The target is the ATP synthase epsilon chain of Mycoplasmoides gallisepticum: MVKLKVLSPNGTLFDEKIEMVIVKGAEGYAGFMRNTQPSIFAINNSVGYITYPDKTKKSVVIENATLYCNKDLIKIFALDFVIADNLSYDEIMKRKKDLESKIKDTTDTKELIRLQHALDIELLKLKEAK

The starting binder is an antibody Fv, comprising VH and VL: VH: EVQLVQSGAEVKKPGSSVKVSCKASGYTFTDNEIHWVRQAPGQGLEWIGEIVPALSMANYNQKFKDRATLTVDKSTSTAYMELSSLRSEDTAVYYCARLLPGGGAMEVFDIWGQGTLVTVSS VL: DIQMTQSPSSVSASVGDRVTITCKASQGIENGLAWYQQKPGKSPKLLIYAGGRLMSGVPSRFSDSGSGTDFTLTISSLQPEDFATYFCQQGFKSPLTFGGGTKVEIK

Modelled complex:
């Protein structure tokens, strides 16, 4: 077992013992578990997977993250990290509609790009929601 | 030998800021985390936050997140803790501490700096 | 946050006495507890972590017991150099939290 601690600008998002986390980088998927050699790994905006000690497996939506690991401790610094079971369809739809409205009203190119990236993340969450 | 050596004591006025330094030696600075803990006079210990020097990325106790800033300078193997909007209740000894290497899933500290007394008074 | 309640706040004891200090977590922390010793004017020193792992150089008269929420540090035969304040710390979940300390005094 290994400790996964997921950290954001707004505090700790996840702090649990796990068996493995699988994440997607530019080169494809990589798995991280106990005794993984020290590494730094850039995580794409994507769906990852957590295997718990009881062997249950859960998907997770990861935004703008970097993984740091050292044998018994894995830290992910992420803008967002949400286990699919904790996703609320209604909350996702609310954020999606708000973003779509802001995109419609925005004429600034930098802001439009930022809003489109945020919308893409919500769409990824929606795909993983029940 | 592994050491964390901190900057000297400071006296500050309310509303100001303080920046405490913590210079590491005897190990590869980027291989391990630095945590910050404070101790008010005659009281217990309070965790402020942590920084991963390899990433220059920090995480904070919610109590301090709006006032504390943790940084590193890899070229000097030095960690810094800055605390802003100081109040009298921030009077404490501030410690840097190294996360115990190979401590498993626990976060505990094997090497501590000598402490830096910060006194906040008018 | 996981609150760590430590008792007693102080104890007076003689050289050779058995001293016990207790630490209670507000929720289960498995074996995720550590004990520190702190002498006046000095920084804390890690003694024991993770259910009885003694740090190098720590005498065998120091031991701990417990799991889950209730933990005990025992000094089996108090020595003059053991005058200090002792703190427990949970390293299980952020934010990391400490007990209030126990001051061990001679006499």
């Amino acid at each position: 077992m290994v400790k996964l601690k997921v950290l954001s600008p707004n505090g700790t998002l996840f702090d649990e013992k796990i068996e493995m986390v699988i994440v997607k980088g530019a080169e494809g998927y990589a798995g991280f578990m106990r005794n993984t050699q020290p590494s730094i790994f850039a995580i794409n905006n994507s769906v990852g997977y957590i295997t718990y000690p009881d062997k249950t497996k859960k998907s997770v939506v990861i935004e703008n993250a970097t993984l740091y690991c050292n044998k018994d401790l894995i830290k992910i610094f992420a803008l967002d990290f949400v286990i699919a079971d904790n996703l609320s369809y209604d909350e996702i739809m609310k954020r999606k509609k708000d973003l779509e409205s802001k995109i419609k009203d925005t004429t600034d190119t930098k802001e439009l790009i930022r809003l489109q990236h945020a919308l893409d993340i919500e769409l990824l969450k929606l795909k993983e929601a029940k | 030998e592994v050491q964390l050596v901190q900057s000297g004591a400071e006296v500050k006025k309310p509303g100001s800021s303080v920046k405490v330094s913590c210079k590491a030696s005897g190990y590869t600075f980027t291989d391990n985390e630095i945590h910050w803990v404070r101790q008010a006079p005659g009281q217990g210990l309070e965790w402020i936050g942590e920084i991963v020097p390899a990433l220059s990325m920090a995480n904070y106790n919610q109590k301090f997140k709006d006032r504390a800033t943790l940084t590193v300078d890899k070229s000097t193997s030095t960690a810094y803790m800055e605390l802003s909007s100081l109040r009298s209740e921030d009077t404490a000894v501030y410690y840097c501490a190294r996360l115990l290497p190979g401590g498993g899933a626990m976060e505990v500290f094997d090497i501590w700096g000598q402490g830096t007394l910060v006194t906040v008074s008018s | 946050d996981i609150q760590m309640t430590q008792s007693p706040s102080s104890v007076s004891a003689s050289v050779g006495d058995r001293v016990t200090i207790t630490c209670k977590a507000s929720q289960g922390i498995e074996n995720g507890l550590a004990w520190y010793q702190q002498k006046p004017g000095k920084s804390p020193k890690l003694l024991i972590y993770a259910g009885g792992r003694l740090m190098s150089g720590v005498p065998s008269r120091f031991s701990d017991s417990g799991s889950g929420t209730d933990f005990t540090l025992t000094i089996s035969s108090l020595q003059p150099e053991d005058f200090a304040t002792y703190f427990c710390q949970q390293g299980f979940k952020s934010p990391l939290t400490f007990g209030g300390g126990t001051k061990v005094e001679i006499k």

The site is built mostly from strands. It presents basic side chains (K3, K5, K17, K75), acidic ones (D15, E16) and a largely nonpolar set (L7, I40, Y68, L73, F77), along with loop residues such as N70, K71 and D72. Target residues carry no prefix, while H: and L: mark the binder's heavy and light chains, each numbered sequentially rather than by an antibody convention. All structures and binding effects described here are computed predictions, not experimental findings. Each step modifies the parent, meaning the best design so far.

The first step combines L:L54R in CDR-L2 with L:F92Y in CDR-L3. The starting binder cannot be placed reliably on the target, so neither old residue has assignable contacts. When the pair is introduced, the complex is predicted to be about as tight as before. Its pose remains uncertain and offers no structural explanation, and the parent is unchanged.

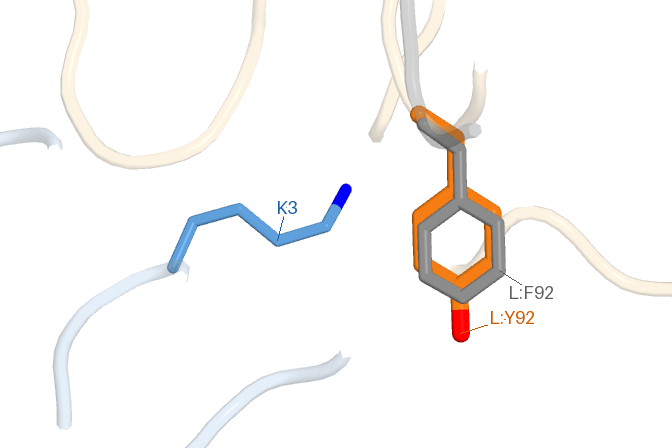
L:F92Y beside target K3, with the old side chain in gray, the new one in orange and the target residue in blue. Each close-up shows one of several predicted models, with close polar atoms joined by dashes; some don't hold up in repeat predictions, and the text doesn't count them.

Next, L:L54R is made alone, exchanging a leucine with no known partner for a long cationic side chain. Computed scoring places it level with the parent. There is still no dependable pose in which to look for an arginine contact, and the change is dropped.

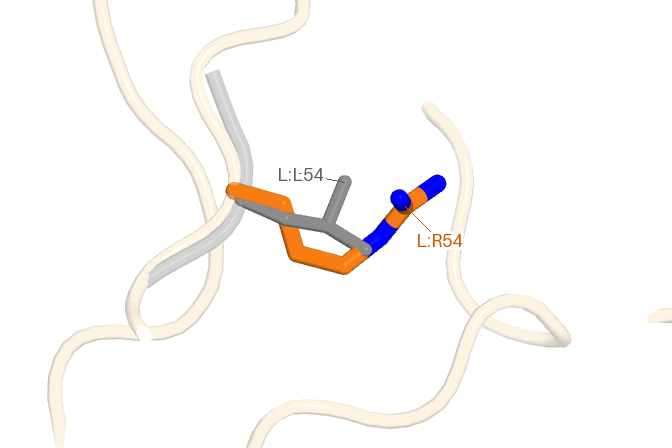
L:L54R with the old binder laid onto the new pose, and no target residue near enough to draw.

L:F92Y alone adds a hydroxyl to a ring whose position on the target is undefined. The predicted outcome is a slight gain of affinity. A pose can now be read, in which L:Y92 forms a backbone hydrogen bond to K3. Such a bond does not require the hydroxyl, so it leaves the gain unexplained, and the same change showed no benefit alongside L:L54R. This variant becomes the parent.

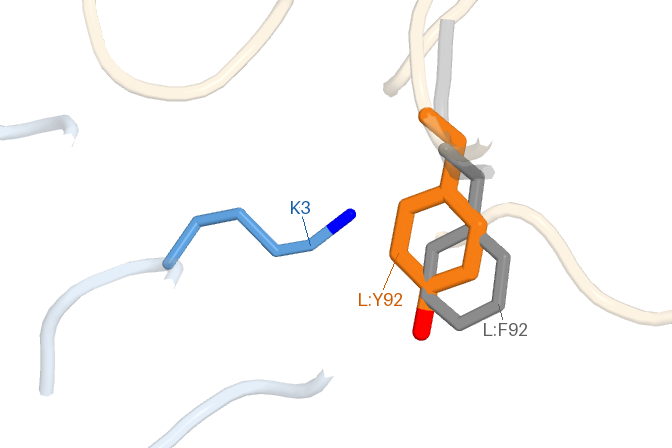
L:F92Y and target K3.

The following step joins H:P101L in CDR-H3 to L:K93R in CDR-L3. The proline has no persistent contact, while the lysine rests against D15 and forms a salt bridge with E16. With both changes, the binder is expected to rank far above the parent. H:L101 meets N70, and L:R93 stays against D15, trading the salt bridge for a hydrogen bond to the D15 backbone. Elsewhere, H:D31 gains a backbone hydrogen bond to N70, H:A54 reaches Y68 and H:L99 reaches L73. This spread suggests a better seated heavy chain, although the step cannot apportion credit. Both changes are carried forward.

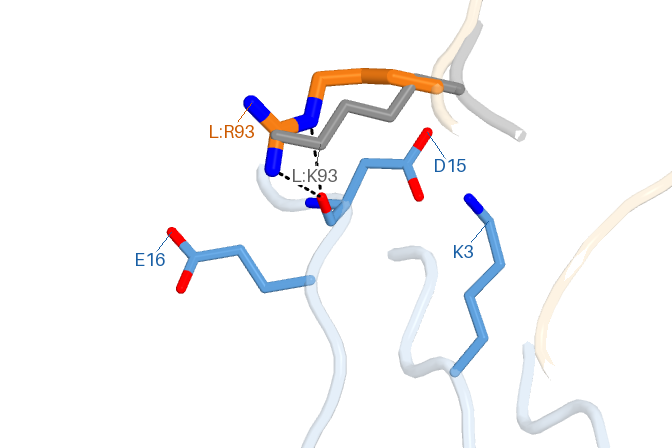
L:K93R with target K3, D15 and E16.

L:G91Y puts a large ring in place of a CDR-L3 glycine that only grazes K3. Binding is predicted to weaken relative to the parent. The tyrosine finds no lasting partner, and although some heavy-chain contacts appear, the H:E50 salt bridge to K5, the H:V52 contact with Y68 and the H:D31 bond to N70 disappear. The added bulk probably shifts the binder on the site. Glycine stays.

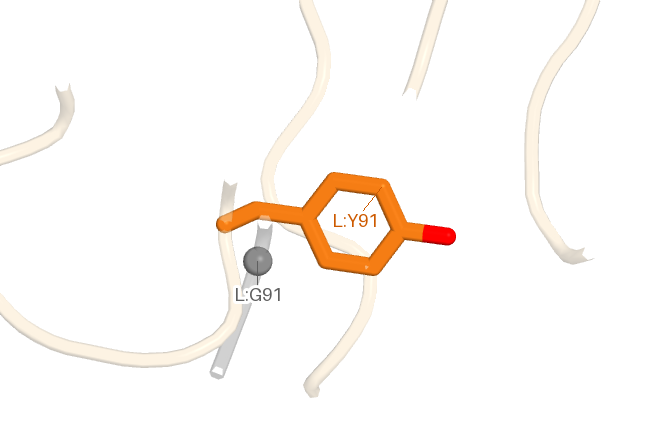
L:G91Y, with no target residue within drawing distance.

H:G103Y and H:E107L are then made together in CDR-H3. The glycine brushes D72; the glutamate forms salt bridges with K5 and K75, lies against L73 and sits near the like charge of D15. In the model, the pair seems to hurt greatly. H:Y103 makes a backbone hydrogen bond to D72, but H:L107 scarcely reaches K5 and L73. Removing a carboxylate shared by two lysines is a plausible cause, though the tyrosine may contribute. Neither change is kept.

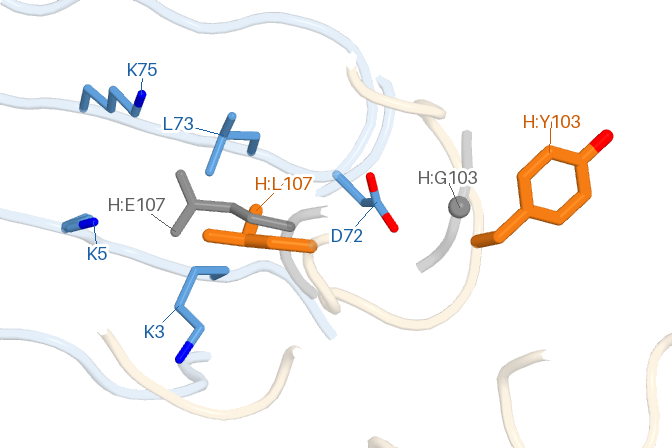
H:E107L and H:G103Y with target K3, K5, D72, L73 and K75.

Another step pairs H:E33D in CDR-H1 with the reversion L:R93K. The glutamate lies along K75 in a salt bridge, and the arginine touches D15 and bonds to its backbone. When these changes are introduced, the modelled complex is weaker. H:D33 still pairs with K75, whereas L:K93 touches D15 without the hydrogen bond, and several CDR-H3 contacts lapse. Either shortened side chain could be responsible, and the parent stands.

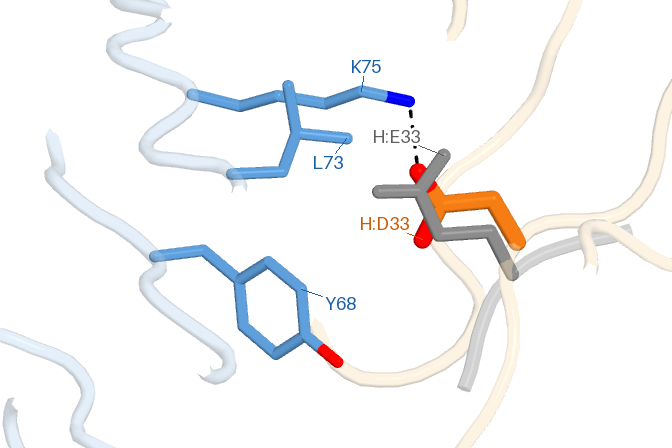
H:E33D with target Y68, L73 and K75.

L:Y92F and L:R93K together restore the original CDR-L3, replacing residues that hydrogen bond to K3 and D15, respectively. Scoring puts the predicted binding below that of the parent. L:F92 retains the backbone bond to K3, but L:K93 only skims K3, D15 and E16. Both variants that revert to lysine lose the D15 backbone bond, which suggests that arginine's guanidinium group suits this position, though neither isolates it. The reversions are discarded.

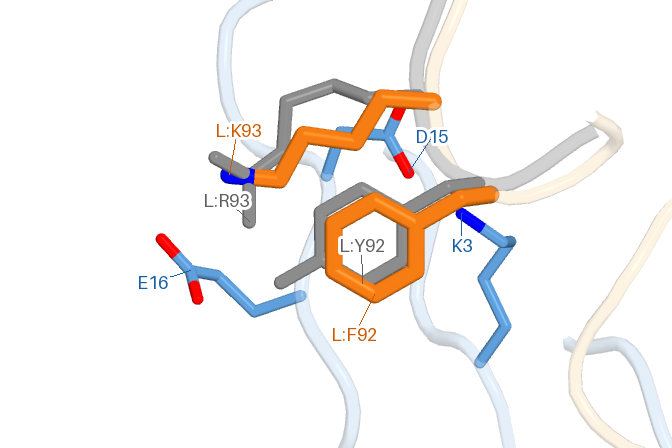
L:R93K and L:Y92F with target K3, D15 and E16.

On its own, H:E33D shortens the partner of K75 by one methylene. The prediction is a loss of affinity. The salt bridge survives and some new polar contacts form, but H:A54 leaves Y68, H:L99 leaves L73 and H:N59 loses a hydrogen bond to T12. The shorter acid may hold K75 only by pulling its neighbors out of register. Glutamate is retained.

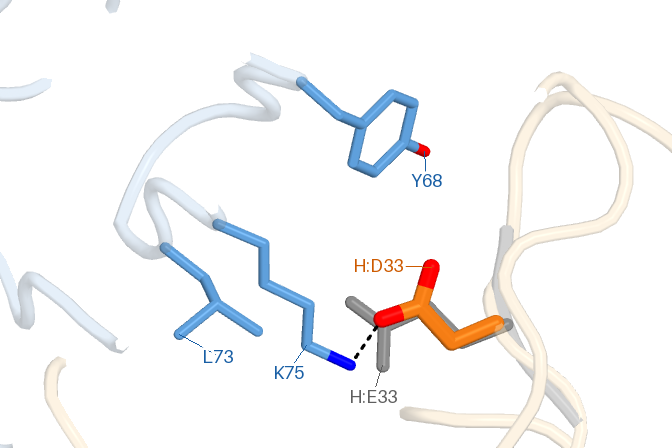
H:E33D shown among target Y68, L73 and K75.

H:L101P returns proline to the position where leucine lies against N70. With this change, the binder is expected to rank far below the parent. The proline makes no stable contact, and the links from H:D31 to N70, H:A54 to Y68 and H:N59 to T12 also go. This single change shows that position 101 matters in its own right, perhaps because proline restricts the loop's backbone as well as offering less reach. Leucine remains.

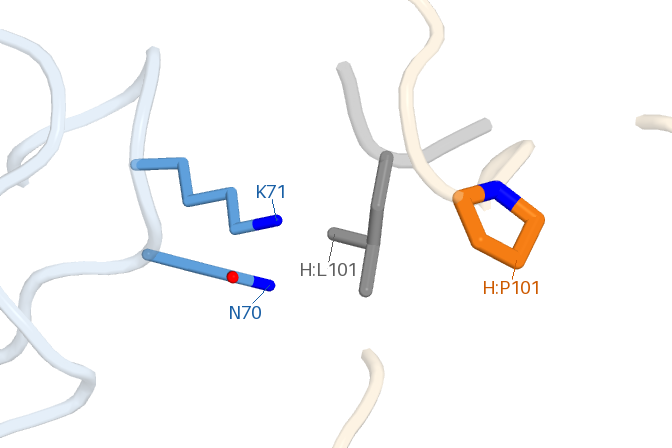
H:L101P with target N70 and K71.

H:D31S removes a charge from a CDR-H1 residue that bonds to N70 through its backbone. Predicted binding is essentially unchanged. Serine makes the same bond, as expected for a main-chain interaction. Among other shifts, H:L101 loses touch with N70 at no evident net cost, hinting that its advantage over proline goes beyond that contact. The parent keeps aspartate.

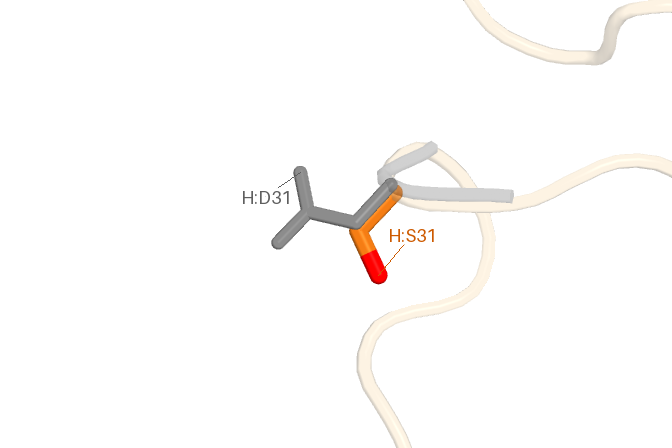
H:D31S, with no target residue close enough to show.

H:G103A is next combined with L:G32D in CDR-L1. The heavy-chain glycine lightly touches D72, and the light-chain glycine has no regular partner. The pair seems to help predicted binding. H:A103 remains in marginal contact with D72, while L:D32 forms a salt bridge with K17, and H:E107 no longer sits close to D15. The new ion pair is the most visible explanation, but alanine could also steady CDR-H3. Both changes enter the parent.

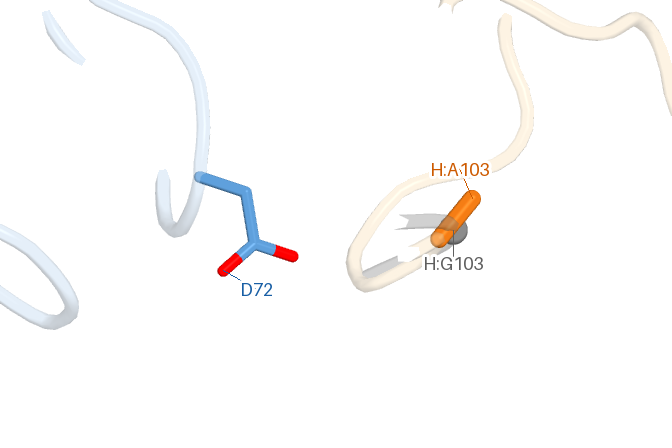
H:G103A and target D72.

L:L33V in CDR-L1 and L:G51T in CDR-L2 alter two residues that do not consistently touch the target. When they are introduced, the computed complex is about as tight as the parent's. Neither new side chain engages the target, which probably accounts for the indifference, and they are not adopted.

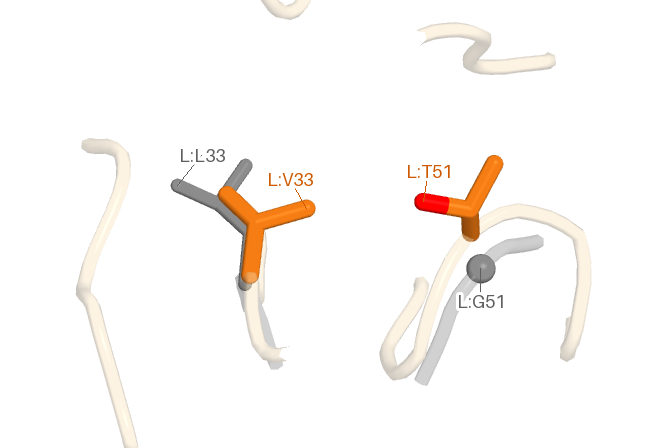
L:L33V and L:G51T, with no target residue near enough to appear.

H:D31I and H:A105W both add hydrophobic bulk. The aspartate has its backbone bond to N70, and the CDR-H3 alanine nestles against V2 and K3. Scoring places the pair below the parent in predicted binding. H:I31 makes backbone bonds to Y68 and N70, and H:W105 spreads over M1, K3 and K17. However, H:L101 parts from N70, H:E107 from L73 and L:Y92 from K17. The indole may wedge its neighbors away, although an effect of the isoleucine cannot be excluded. Both are set aside.

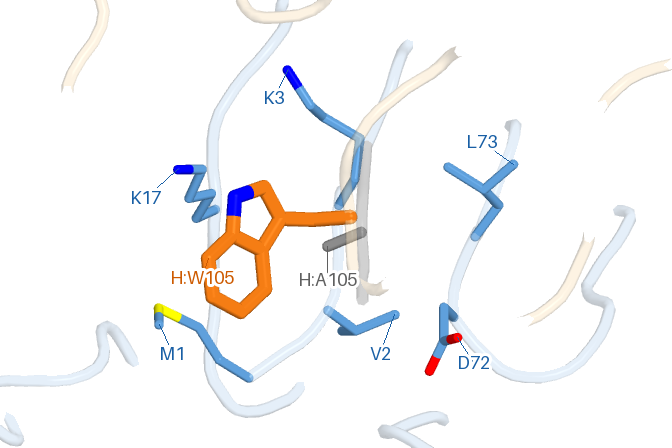
H:A105W with target M1, V2, K3, K17, D72 and L73.

L:S94D changes a CDR-L3 serine that hydrogen bonds to K5 and, through its backbone, to D15. Binding is predicted to improve relative to the parent. The aspartate preserves the backbone bond and turns the K5 contact into a salt bridge. That attraction apparently outweighs the nearby negative charge of D15, and the change is kept.

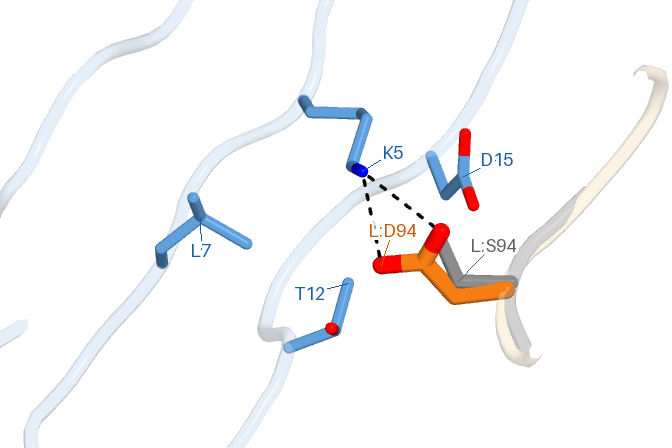
L:S94D with target K5, L7, T12 and D15.

The best design overall carries H:P101L, H:G103A, L:G32D, L:F92Y, L:K93R and L:S94D. It is predicted to bind far better than the starting Fv, and its interface is modelled with confidence.

Its sequence is: VH: EVQLVQSGAEVKKPGSSVKVSCKASGYTFTDNEIHWVRQAPGQGLEWIGEIVPALSMANYNQKFKDRATLTVDKSTSTAYMELSSLRSEDTAVYYCARLLLGAGAMEVFDIWGQGTLVTVSS VL: DIQMTQSPSSVSASVGDRVTITCKASQGIENDLAWYQQKPGKSPKLLIYAGGRLMSGVPSRFSDSGSGTDFTLTISSLQPEDFATYFCQQGYRDPLTFGGGTKVEIK

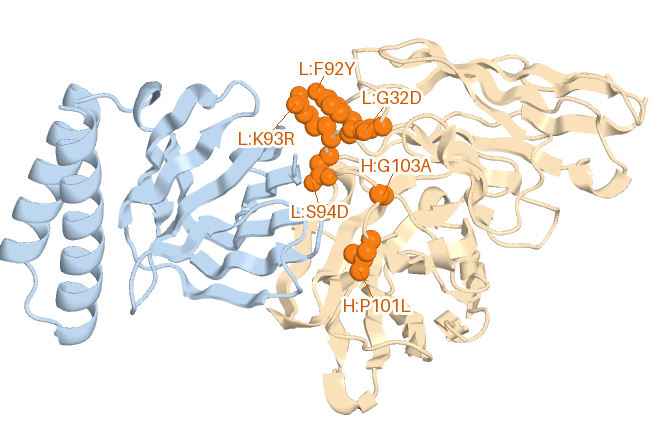
The whole final complex, with the target in pale blue, the binder in pale orange and side chains that differ from the start as orange spheres.

Against this target, the predictions favor acids placed to meet its lysines. H:E50 and H:E107 each bridge K5 and K75, H:E33 pairs with K75, L:D94 with K5, and L:E30 and L:D32 with K17. Length matters as well as charge, since glutamate is preferred to aspartate at H:33. Nonpolar side chains complete the interface: H:V52, H:A54, H:L55 and H:M57 cover the patch around Y68 and F77, and H:L99 meets L73, although none of these is varied here.

The predictions also strongly favor leucine over proline at H:101, next to the small residues from H:102 to H:104 whose backbone bonds to D72. They lean more tentatively toward tyrosine at L:92 and toward arginine at L:93, which reaches the D15 backbone. They argue against a large ring at L:91 and, on the evidence of paired changes only, against removing the H:107 acid or placing bulky aromatics at H:103 and H:105.